# Shaping a minibinder against SAP18

The binder covers a patch of SAP18, a histone deacetylase complex subunit, where strands, loops and helices bring aromatic and aliphatic side chains together with charged ones. It is a helical minibinder of 85 residues.

Target sequence: MAEAARRQGGGRPLPPPPRGVNQQPPRPKPEPVDREKTCPLLLRVFTKSGGHHTSEDYAVRGKEPKDEVQIYTWKDASLRELTDLVKEVSVAARRRNARLSFAFVYPNNKGGYNVREVGETMAYPNRKQPDDSKTLSELPFEIGDYLDVAIY

Starting binder: MVKIKDLEKLFEKLINANIKSKMSKIMLLAFVRRIIGHLKKGSGEISKKKYYELLEEWGPEVEKQMKDAHPDAEVKFDKEYLKIN

Folding the sequences together gives this model.
Amino acid sequence: MAEAARRQGGGRPLPPPPRGVNQQPPRPKPEPVDREKTCPLLLRVFTKSGGHHTSEDYAVRGKEPKDEVQIYTWKDASLRELTDLVKEVSVAARRRNARLSFAFVYPNNKGGYNVREVGETMAYPNRKQPDDSKTLSELPFEIGDYLDVAIY
Amino acid sequence: MVKIKDLEKLFEKLINANIKSKMSKIMLLAFVRRIIGHLKKGSGEISKKKYYELLEEWGPEVEKQMKDAHPDAEVKFDKEYLKIN
């Protein structure tokens, strides 16, 4: 019989991130990365105008969408910083009214990938947007995940 | 100290001349540009000493990340074509 008398978690479970597996429960607020001493991570970023790629687009390793760009950054990077980095490499993201929707691409338990949206920014905001300050580590991004960016 | 604009053009030429794999070129150029951007805090110039220190310190991890991302690409971190003379 399952431990029906067990309290909710032996540690503090975090709200589930968009992951296919159970996560470690306590997730303290991420500390800033010492970027002077920390090698940046390679982030595979797949962009698409008008919407996100689907799980089927990622079903075969090595056959991912061809619109890949590569960004080196740190886990304390915010969606605002990521937006600016994407604008450096994507003409569509440099349109004045462009909006960027961010999704993580992560393994599922069937050998494929899930695509889960995590936030949205404007390329050129008139005012700070709610998701601008969300960081990769807060969401969280896991090493090995891809970033799928829908540009509207 | 070296001017950023001249350095980026130099690495573009060196990487394009010495590396045949398109994906390897792209990954290395992205890395070099990010390192240069990281180092240029405020002046538009960077320290050659600091640049080489980061290449030495971070190079093996970057090579591993490139190979993990694209196992089919011939990725070899070779400081010869990333040197500033």
């Amino acid at each position: 019989m399952a431990e029906a008398a067990r309290r909710q978690g032996g540690g503090r479970p975090l709200p589930p991130p968009p992951r296919g597996v159970n996560q470690q429960p306590p997730r303290p607020k991420p500390e800033p990365v010492d970027r002077e001493k920390t090698c940046p991570l390679l982030l595979r970023v797949f962009t698409k105008s008008g919407g996100h790629h689907t799980s089927e687009d990622y079903a075969v390793r090595g056959k991912e969408p061809k619109d890949e760009v590569q960004i080196y950054t740190w886990k304390d990077a915010s969606l605002r910083e990521l937006t600016d980095l994407v604008k450096e490499v994507s003409v569509a993201a440099r349109r004045r009214n462009a909006r960027l929707s961010f999704a993580f691409v992560y393994p599922n338990n069937k050998g494929g990938y899930n695509v889960r949206e995590v936030g949205e920014t404007m390329a050129y905001p008139n005012r700070k947007q709610p998701d601008d300050s969300k960081t990769l580590s807060e969401l969280p991004f896991e090493i090995g995940d891809y970033l799928d960016v829908a540009i509207y | 100290m070296v001017k950023i604009k001249d350095l980026e053009k130099l690495f573009e030429k060196l990487i394009n001349a010495n590396i045949k794999s398109k994906m390897s070129k792209i990954m290395l150029l992205a890395f070099v540009r990010r390192i240069i951007g990281h180092l240029k805090k405020g002046s538009g110039e960077i320290s050659k000493k600091k640049y080489y220190e980061l290449l030495e310190e971070w190079g093996p991890e970057v090579e591993k990340q490139m190979k993990d991302a694209h196992p089919d690409a011939e990725v070899k971190f070779d400081k010869e074509y990333l040197k500033i003379n």

All structures here are computational predictions, and the outcomes are judged from the modelled interface rather than measured. Each design is built on and compared with the working design, the best so far, and its replacements are carried forward only where stated.

## 1. V62T

Binder V62, in helix 3, lightly brushes target C39 and Y72. What happens to predicted affinity with V62T?

It falls sharply, and the binder can no longer be placed reliably. Threonine is close to valine in size, so the likely problem is a hydroxyl in nonpolar surroundings.

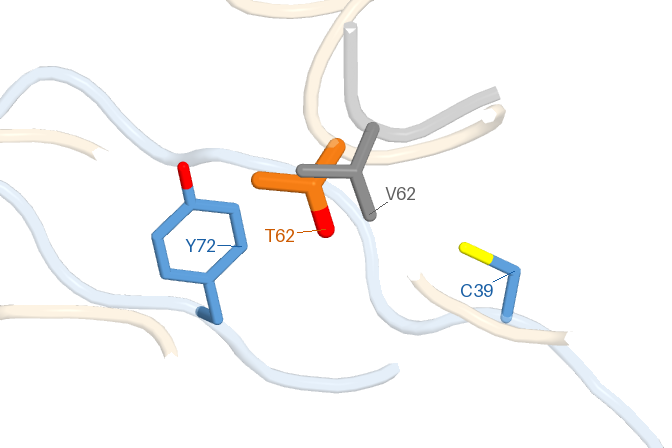
V62T is laid onto the earlier pose near target C39 and Y72, with the old side chain gray, the new one orange and target residues blue. Dashes in these pictures mark polar contacts in a single prediction; the text goes by what most predictions agree on, which may be fewer bonds.

## 2. M66E+P71E

Binder M66, in helix 3, grazes target L42 and Y72, while the binder's loop residue P71 grazes target R61. Does M66E+P71E weaken or strengthen the grip?

It greatly weakens the predicted grip, leaving no dependable pose. A charge beside L42 and Y72 may be costly to bury, but the effect of losing proline cannot be separated out.

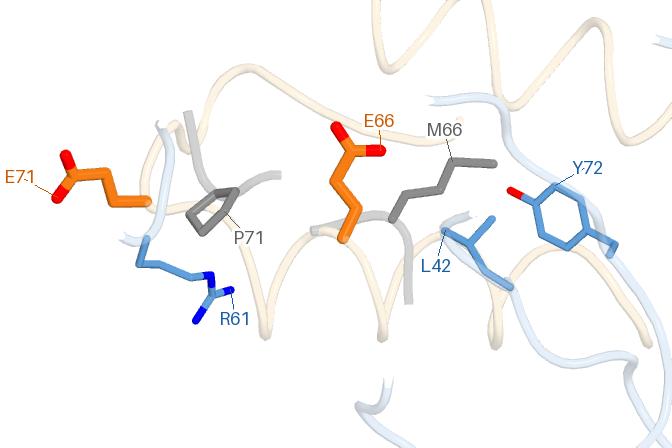
M66E+P71E is laid onto the earlier pose near target L42, R61 and Y72.

## 3. W58Y+A69F

In helix 3, binder W58 rests against target T38, C39, P40 and W74, and binder A69 meets target R44 through packing and a backbone hydrogen bond. Is it true that W58Y+A69F strengthens binding?

No, predicted binding is far weaker, and no convincing complex forms. Tyrosine may cover the target loop less fully, phenylalanine may crowd R44, or both.

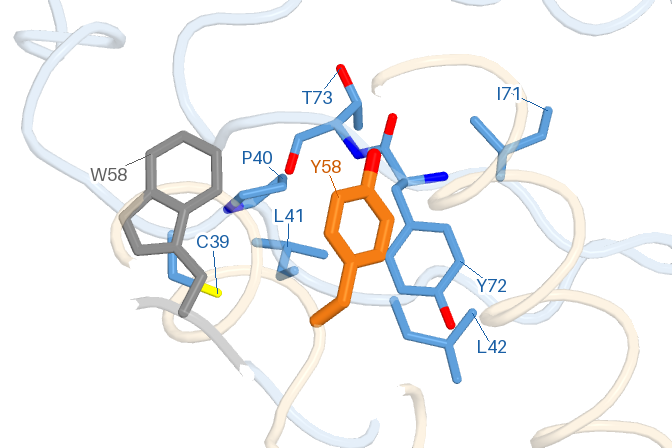
W58Y is laid onto the earlier pose near target C39, P40 and Y72.

## 4. H70V

Binder H70, in a loop, hydrogen bonds to target E68 and Q70. How would H70V change engagement?

Predicted engagement weakens greatly, and the binder's position becomes uncertain. The probable cause is that valine's side chain cannot hydrogen bond to these polar strand residues.

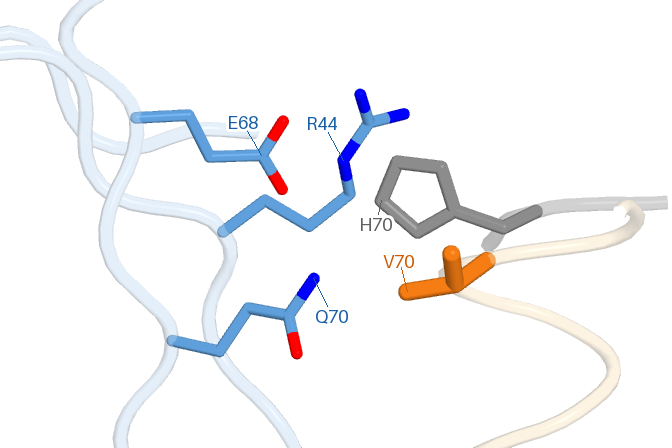
H70V is shown with target R44, E68 and Q70.

## 5. G37Q+H38M

In helix 2, binder G37 has no lasting target contact, and binder H38 lies against target R35 and W74. How does predicted affinity respond to G37Q+H38M?

It rises substantially, and both replacements enter the working design. Q37 packs against target L85 and hydrogen bonds to target E88, while M38 keeps histidine's partners. Contacts also rearrange along the helix, with binder I26 taking over from M27 at target Q70. Added packing and the loss of a helix-destabilizing glycine may help, though neither replacement can be credited alone.

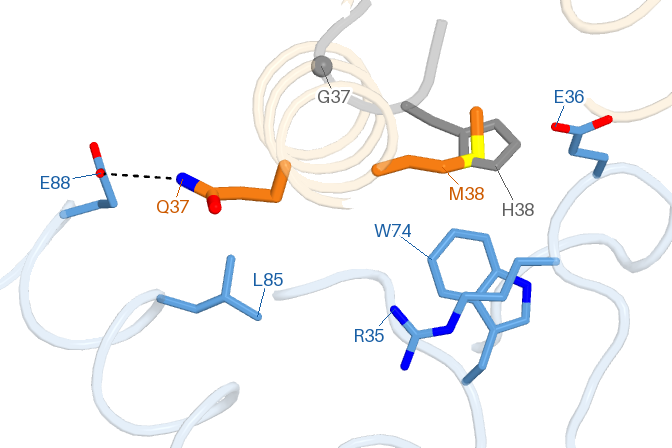
G37Q+H38M is shown with target R35, W74, L85 and E88.

## 6. K41R

Binder K41, in helix 2, just reaches target E81. Does K41R tighten or loosen the grip?

It loosens the predicted grip. Arginine leans on E81 but also comes close to target R35, where repulsion may outweigh the added contact.

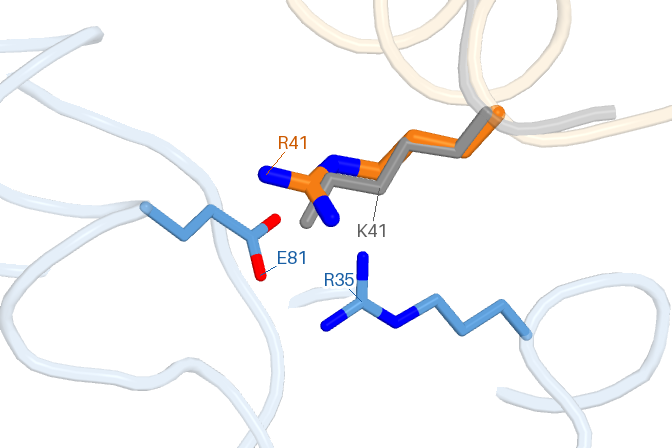
K41R is shown with target R35 and E81.

## 7. R34K

Binder R34, in helix 2, lies against target Y72, T73, W74 and L85, near the positive R35. It also hydrogen bonds to T73 and forms a salt bridge with target E81. True or false: R34K strengthens binding?

False; predicted binding gets weaker. Lysine keeps the salt bridge, touches target P40 and bonds to the Y72 backbone, but loses the T73 bond and L85 contact. It may pay a similar price for burying charge with less in return.

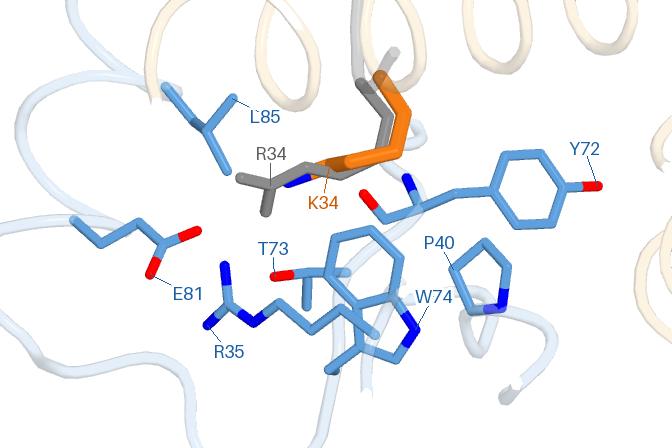
R34K is shown with target Y72, T73, W74 and E81.

## 8. H70L

Binder H70 now hydrogen bonds to target E68. What would H70L do to engagement?

Modelled engagement drops steeply, with no trustworthy pose. Leucine, like the smaller valine, offers only hydrocarbon, which suggests that histidine's polar ring matters here.

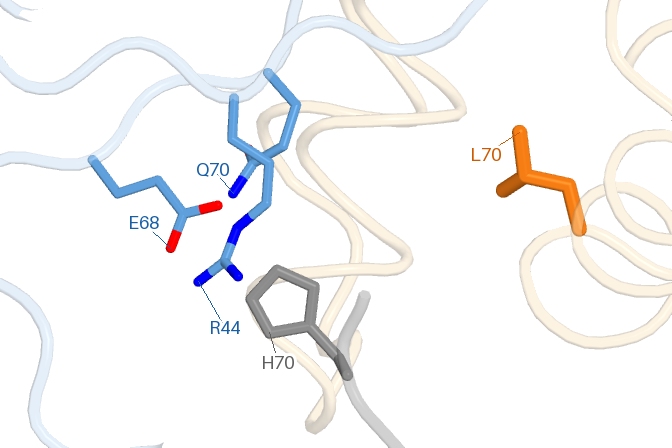
H70L is laid onto the earlier pose near target R44, E68 and Q70.

## 9. H70D

With binder H70 still bonded to target E68, what change in predicted affinity follows from H70D?

It falls a long way. D70 forms a salt bridge with target R61, but the pose shifts, and binder R34 loses its hydrogen bond to target T73 and salt bridge to target E81. Aspartate is probably a poor neighbor for the acidic E68, so polarity alone seems insufficient.

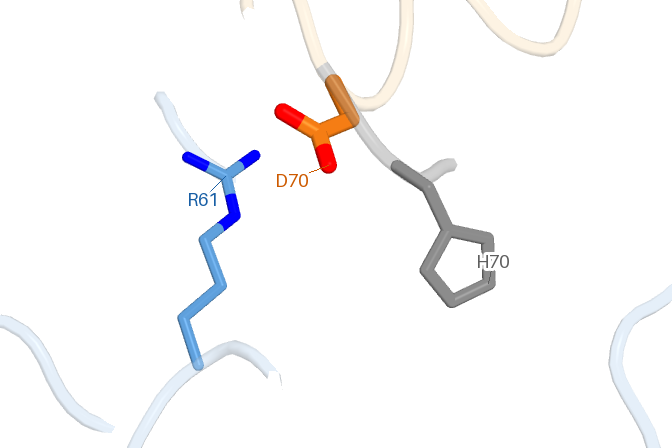
H70D is shown near target R61, with the old binder laid onto the new pose.

## 10. F11K

Binder F11, in helix 1, makes no consistent contact with the target. Is the grip stronger or weaker with F11K?

The predicted grip is stronger, and F11K joins the working design. Lysine forms a salt bridge with target E88, which gives up its hydrogen bond to binder Q37. The charge pair apparently more than repays that loss.

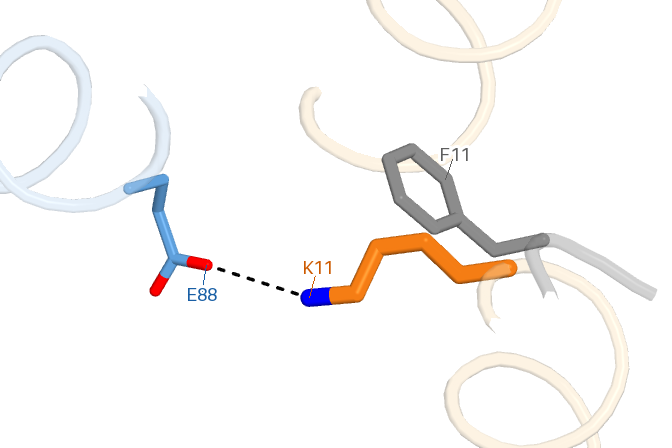
F11K is shown with target E88.

## 11. F31K

Binder F31, in helix 2, only skims target Y72. Is it true that F31K improves binding?

No, computed binding is much weaker, and the binder finds no clear placement. So light a contact hardly explains this; phenylalanine may support the binder's own fold, or lysine may bring charge into a nonpolar region.

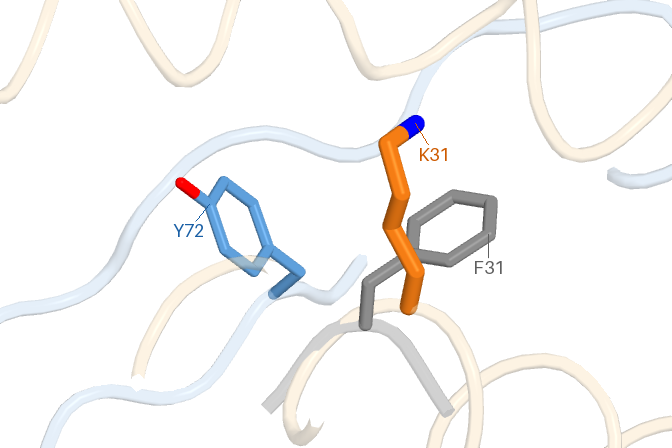
F31K is laid onto the earlier pose near target Y72.

## 12. M23E

Binder M23, in helix 2, makes glancing contact with target Q70. How would M23E alter engagement?

It weakens predicted engagement. E23 finds no regular partner, and binder H70 switches its hydrogen bond from target E68 to Q70. That exchange might contribute, but the contacts leave the cause unclear.

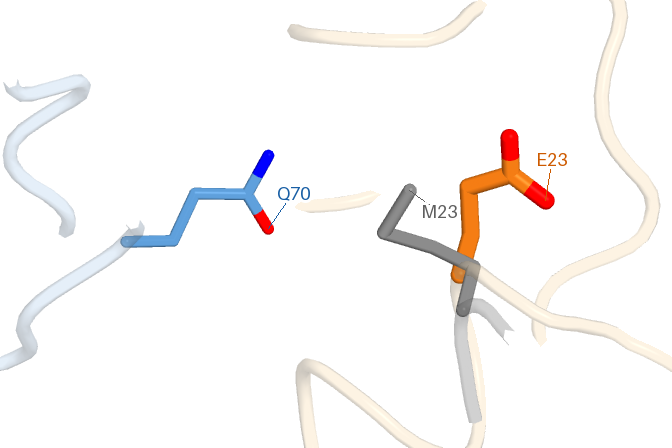
M23E is shown with target Q70.

## 13. R34Y+M66Y

Binder R34 contacts target Y72, T73, W74 and E81, and binder M66 nestles against target L42, Q70 and Y72. Where does R34Y+M66Y take predicted affinity?

It takes it far lower. Y34 sits against target P40, Y72 and W74 without arginine's polar bonds, while Y66 keeps methionine's partners and adds a hydrogen bond to Q70. Binder I26 and W58 lose contact with target Q70 and W74, respectively, so one or both rings may be too bulky.

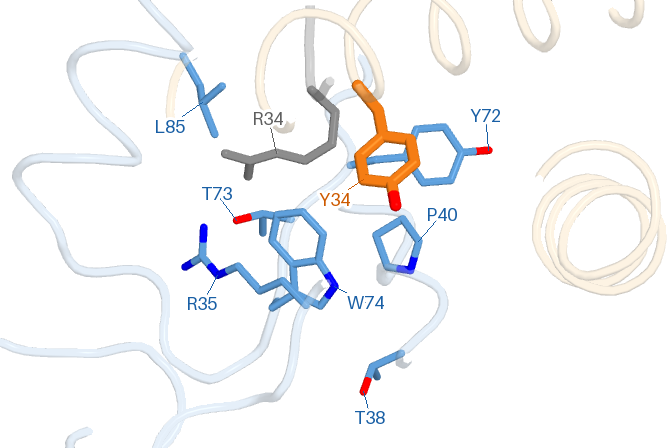
R34Y is shown with target P40, Y72 and W74.

## 14. R34A

Binder R34 packs against target Y72 and W74, hydrogen bonds to T73 and the Y72 backbone, and pairs with target E81, close to target R35. Does R34A weaken or strengthen the grip?

It strengthens the predicted grip and becomes part of the working design. Alanine still touches Y72 and W74. Binder R33 gains a salt bridge with target E88, and binder Q37 and M38 reach target E81 and E36, respectively. A small neutral residue probably relieves repulsion from R35 and lets its neighbors settle.

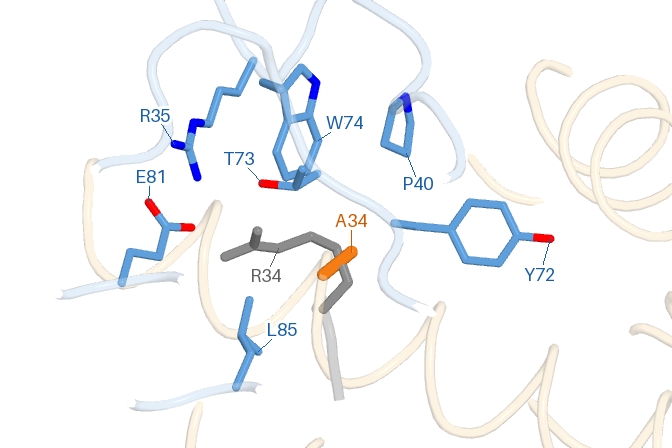
R34A is shown with target R35, Y72, W74 and E81.

## 15. Q37M+L54Y

Binder Q37 rests on target E81 and L85, and binder L54, in helix 3, brushes target E36. True or false: Q37M+L54Y strengthens binding?

False; predicted binding is essentially unchanged. M37 keeps glutamine's partners, while Y54 packs against E36 and hydrogen bonds to its backbone. That bond may merely replace one to water, or the replacements may offset each other.

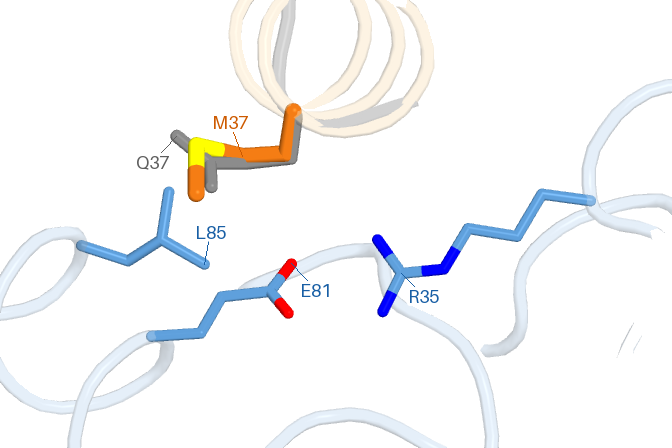
Q37M is shown with target R35, E81 and L85.

## 16. K41Y+K50V

Binder K41 now lies against the like-charged target R35, and binder K50, in helix 3, grazes target E36. How would K41Y+K50V affect engagement?

It leaves predicted engagement about the same. Y41 rests on target E81, which gains a hydrogen bond from binder Q37, and V50 has no persistent contact. Less repulsion from R35 may be balanced by less attraction to nearby acidic residues.

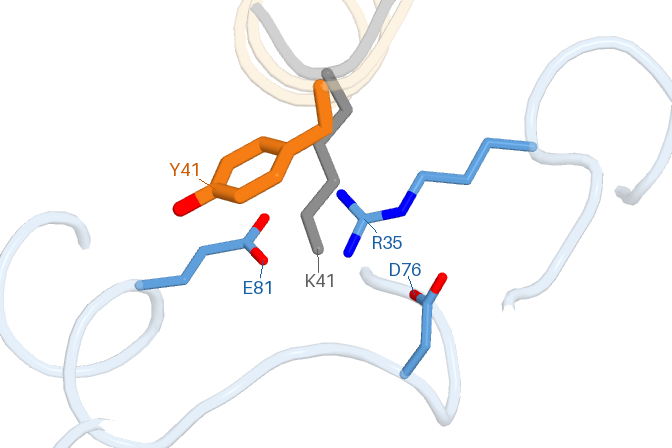
K41Y is shown with target R35, D76 and E81.

## 17. A30I

Binder A30, in helix 2, sits against target Y72. What does A30I do to predicted affinity?

It lowers it. Isoleucine touches target Q70, I71 and Y72, but binder I26 and M66 lose Q70, and binder Q37 loses target E81. The branched side chain seems to wedge its neighbors away.

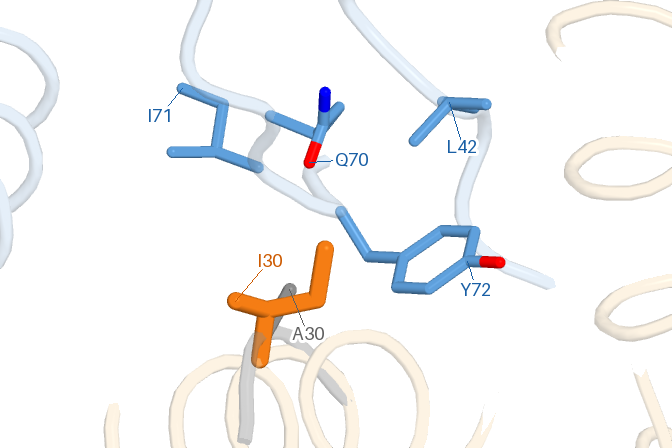
A30I is shown with target Q70, I71 and Y72.

## 18. E61L+K79L

Binder E61, in helix 3, leans on target C39, while binder K79, in a loop, has no stable target contact. Does E61L+K79L tighten or loosen the grip?

Neither, as the predicted grip holds steady. L61 still meets C39, and L79 gains no partner. The C39 contact probably does not depend on charge.

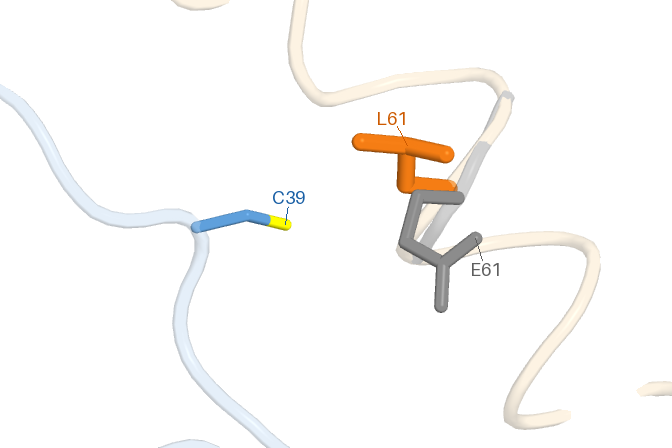
E61L is shown with target C39.

## 19. A34E

Binder A34 fits against target Y72 and W74. Is it true that A34E strengthens binding?

No, binding is predicted to be far weaker. Glutamate forms a salt bridge with target R35 and packs against target Y72, T73 and W74, but lies close to the negative target E81. With both charges flanking this site, a side chain of either sign likely meets repulsion.

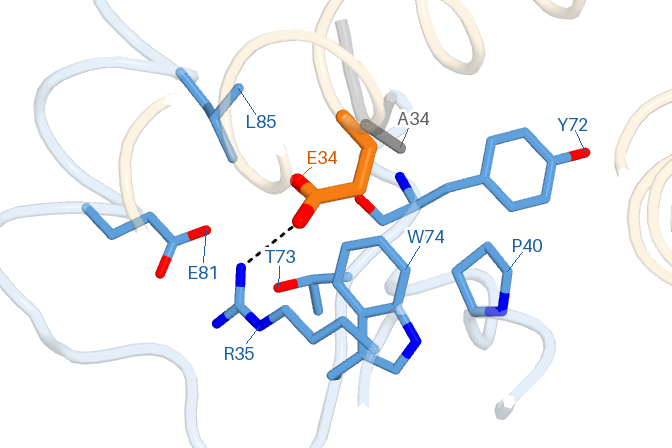
A34E is shown with target R35, Y72, W74 and E81.

## What does SAP18 want from a binder?

The best design is design 14, which carries F11K+R34A+G37Q+H38M. It is predicted to bind far better than the start, with a confidently modelled interface.

Final binder: MVKIKDLEKLKEKLINANIKSKMSKIMLLAFVRAIIQMLKKGSGEISKKKYYELLEEWGPEVEKQMKDAHPDAEVKFDKEYLKIN

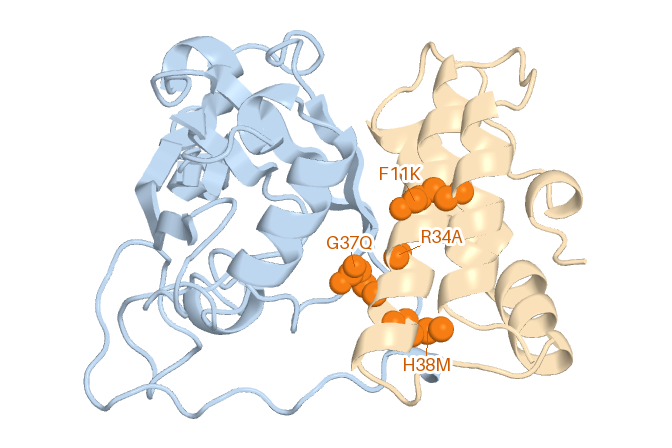
The whole final complex shows the target in pale blue and the binder in pale orange, with side chains that differ from the start as orange spheres.

The predictions favor close, largely nonpolar packing over target Y72 and W74. In binder helix 2, that means alanine at 30 and 34, flanked by I26, M27 and M38, with Q37 reaching target E81 and L85. In helix 3, binder W58 covers the target loop around P40, binder V62 and M66 meet target Y72, and binder A69 fits against target R44.

Polar contacts are favored at particular places. Binder H70 hydrogen bonds to target E68, and binder K11 and R33 offer positive charge to target E88. Binder Q65, never varied here, bonds to the backbone of target P40 and L42. Binder positions 37, 41, 50, 54, 61 and 79 tolerate the paired replacements in designs 15, 16 and 18 without predicted gain.

The predictions disfavor charge at binder position 34, extra bulk at 30, threonine at 62, glutamate at 23, arginine at 41, and aliphatic or acidic residues at 70. They also favor keeping F31, however slight its contact. A new salt bridge or a larger side chain is no guarantee of better predicted binding, especially when neighboring contacts are lost to make room for it.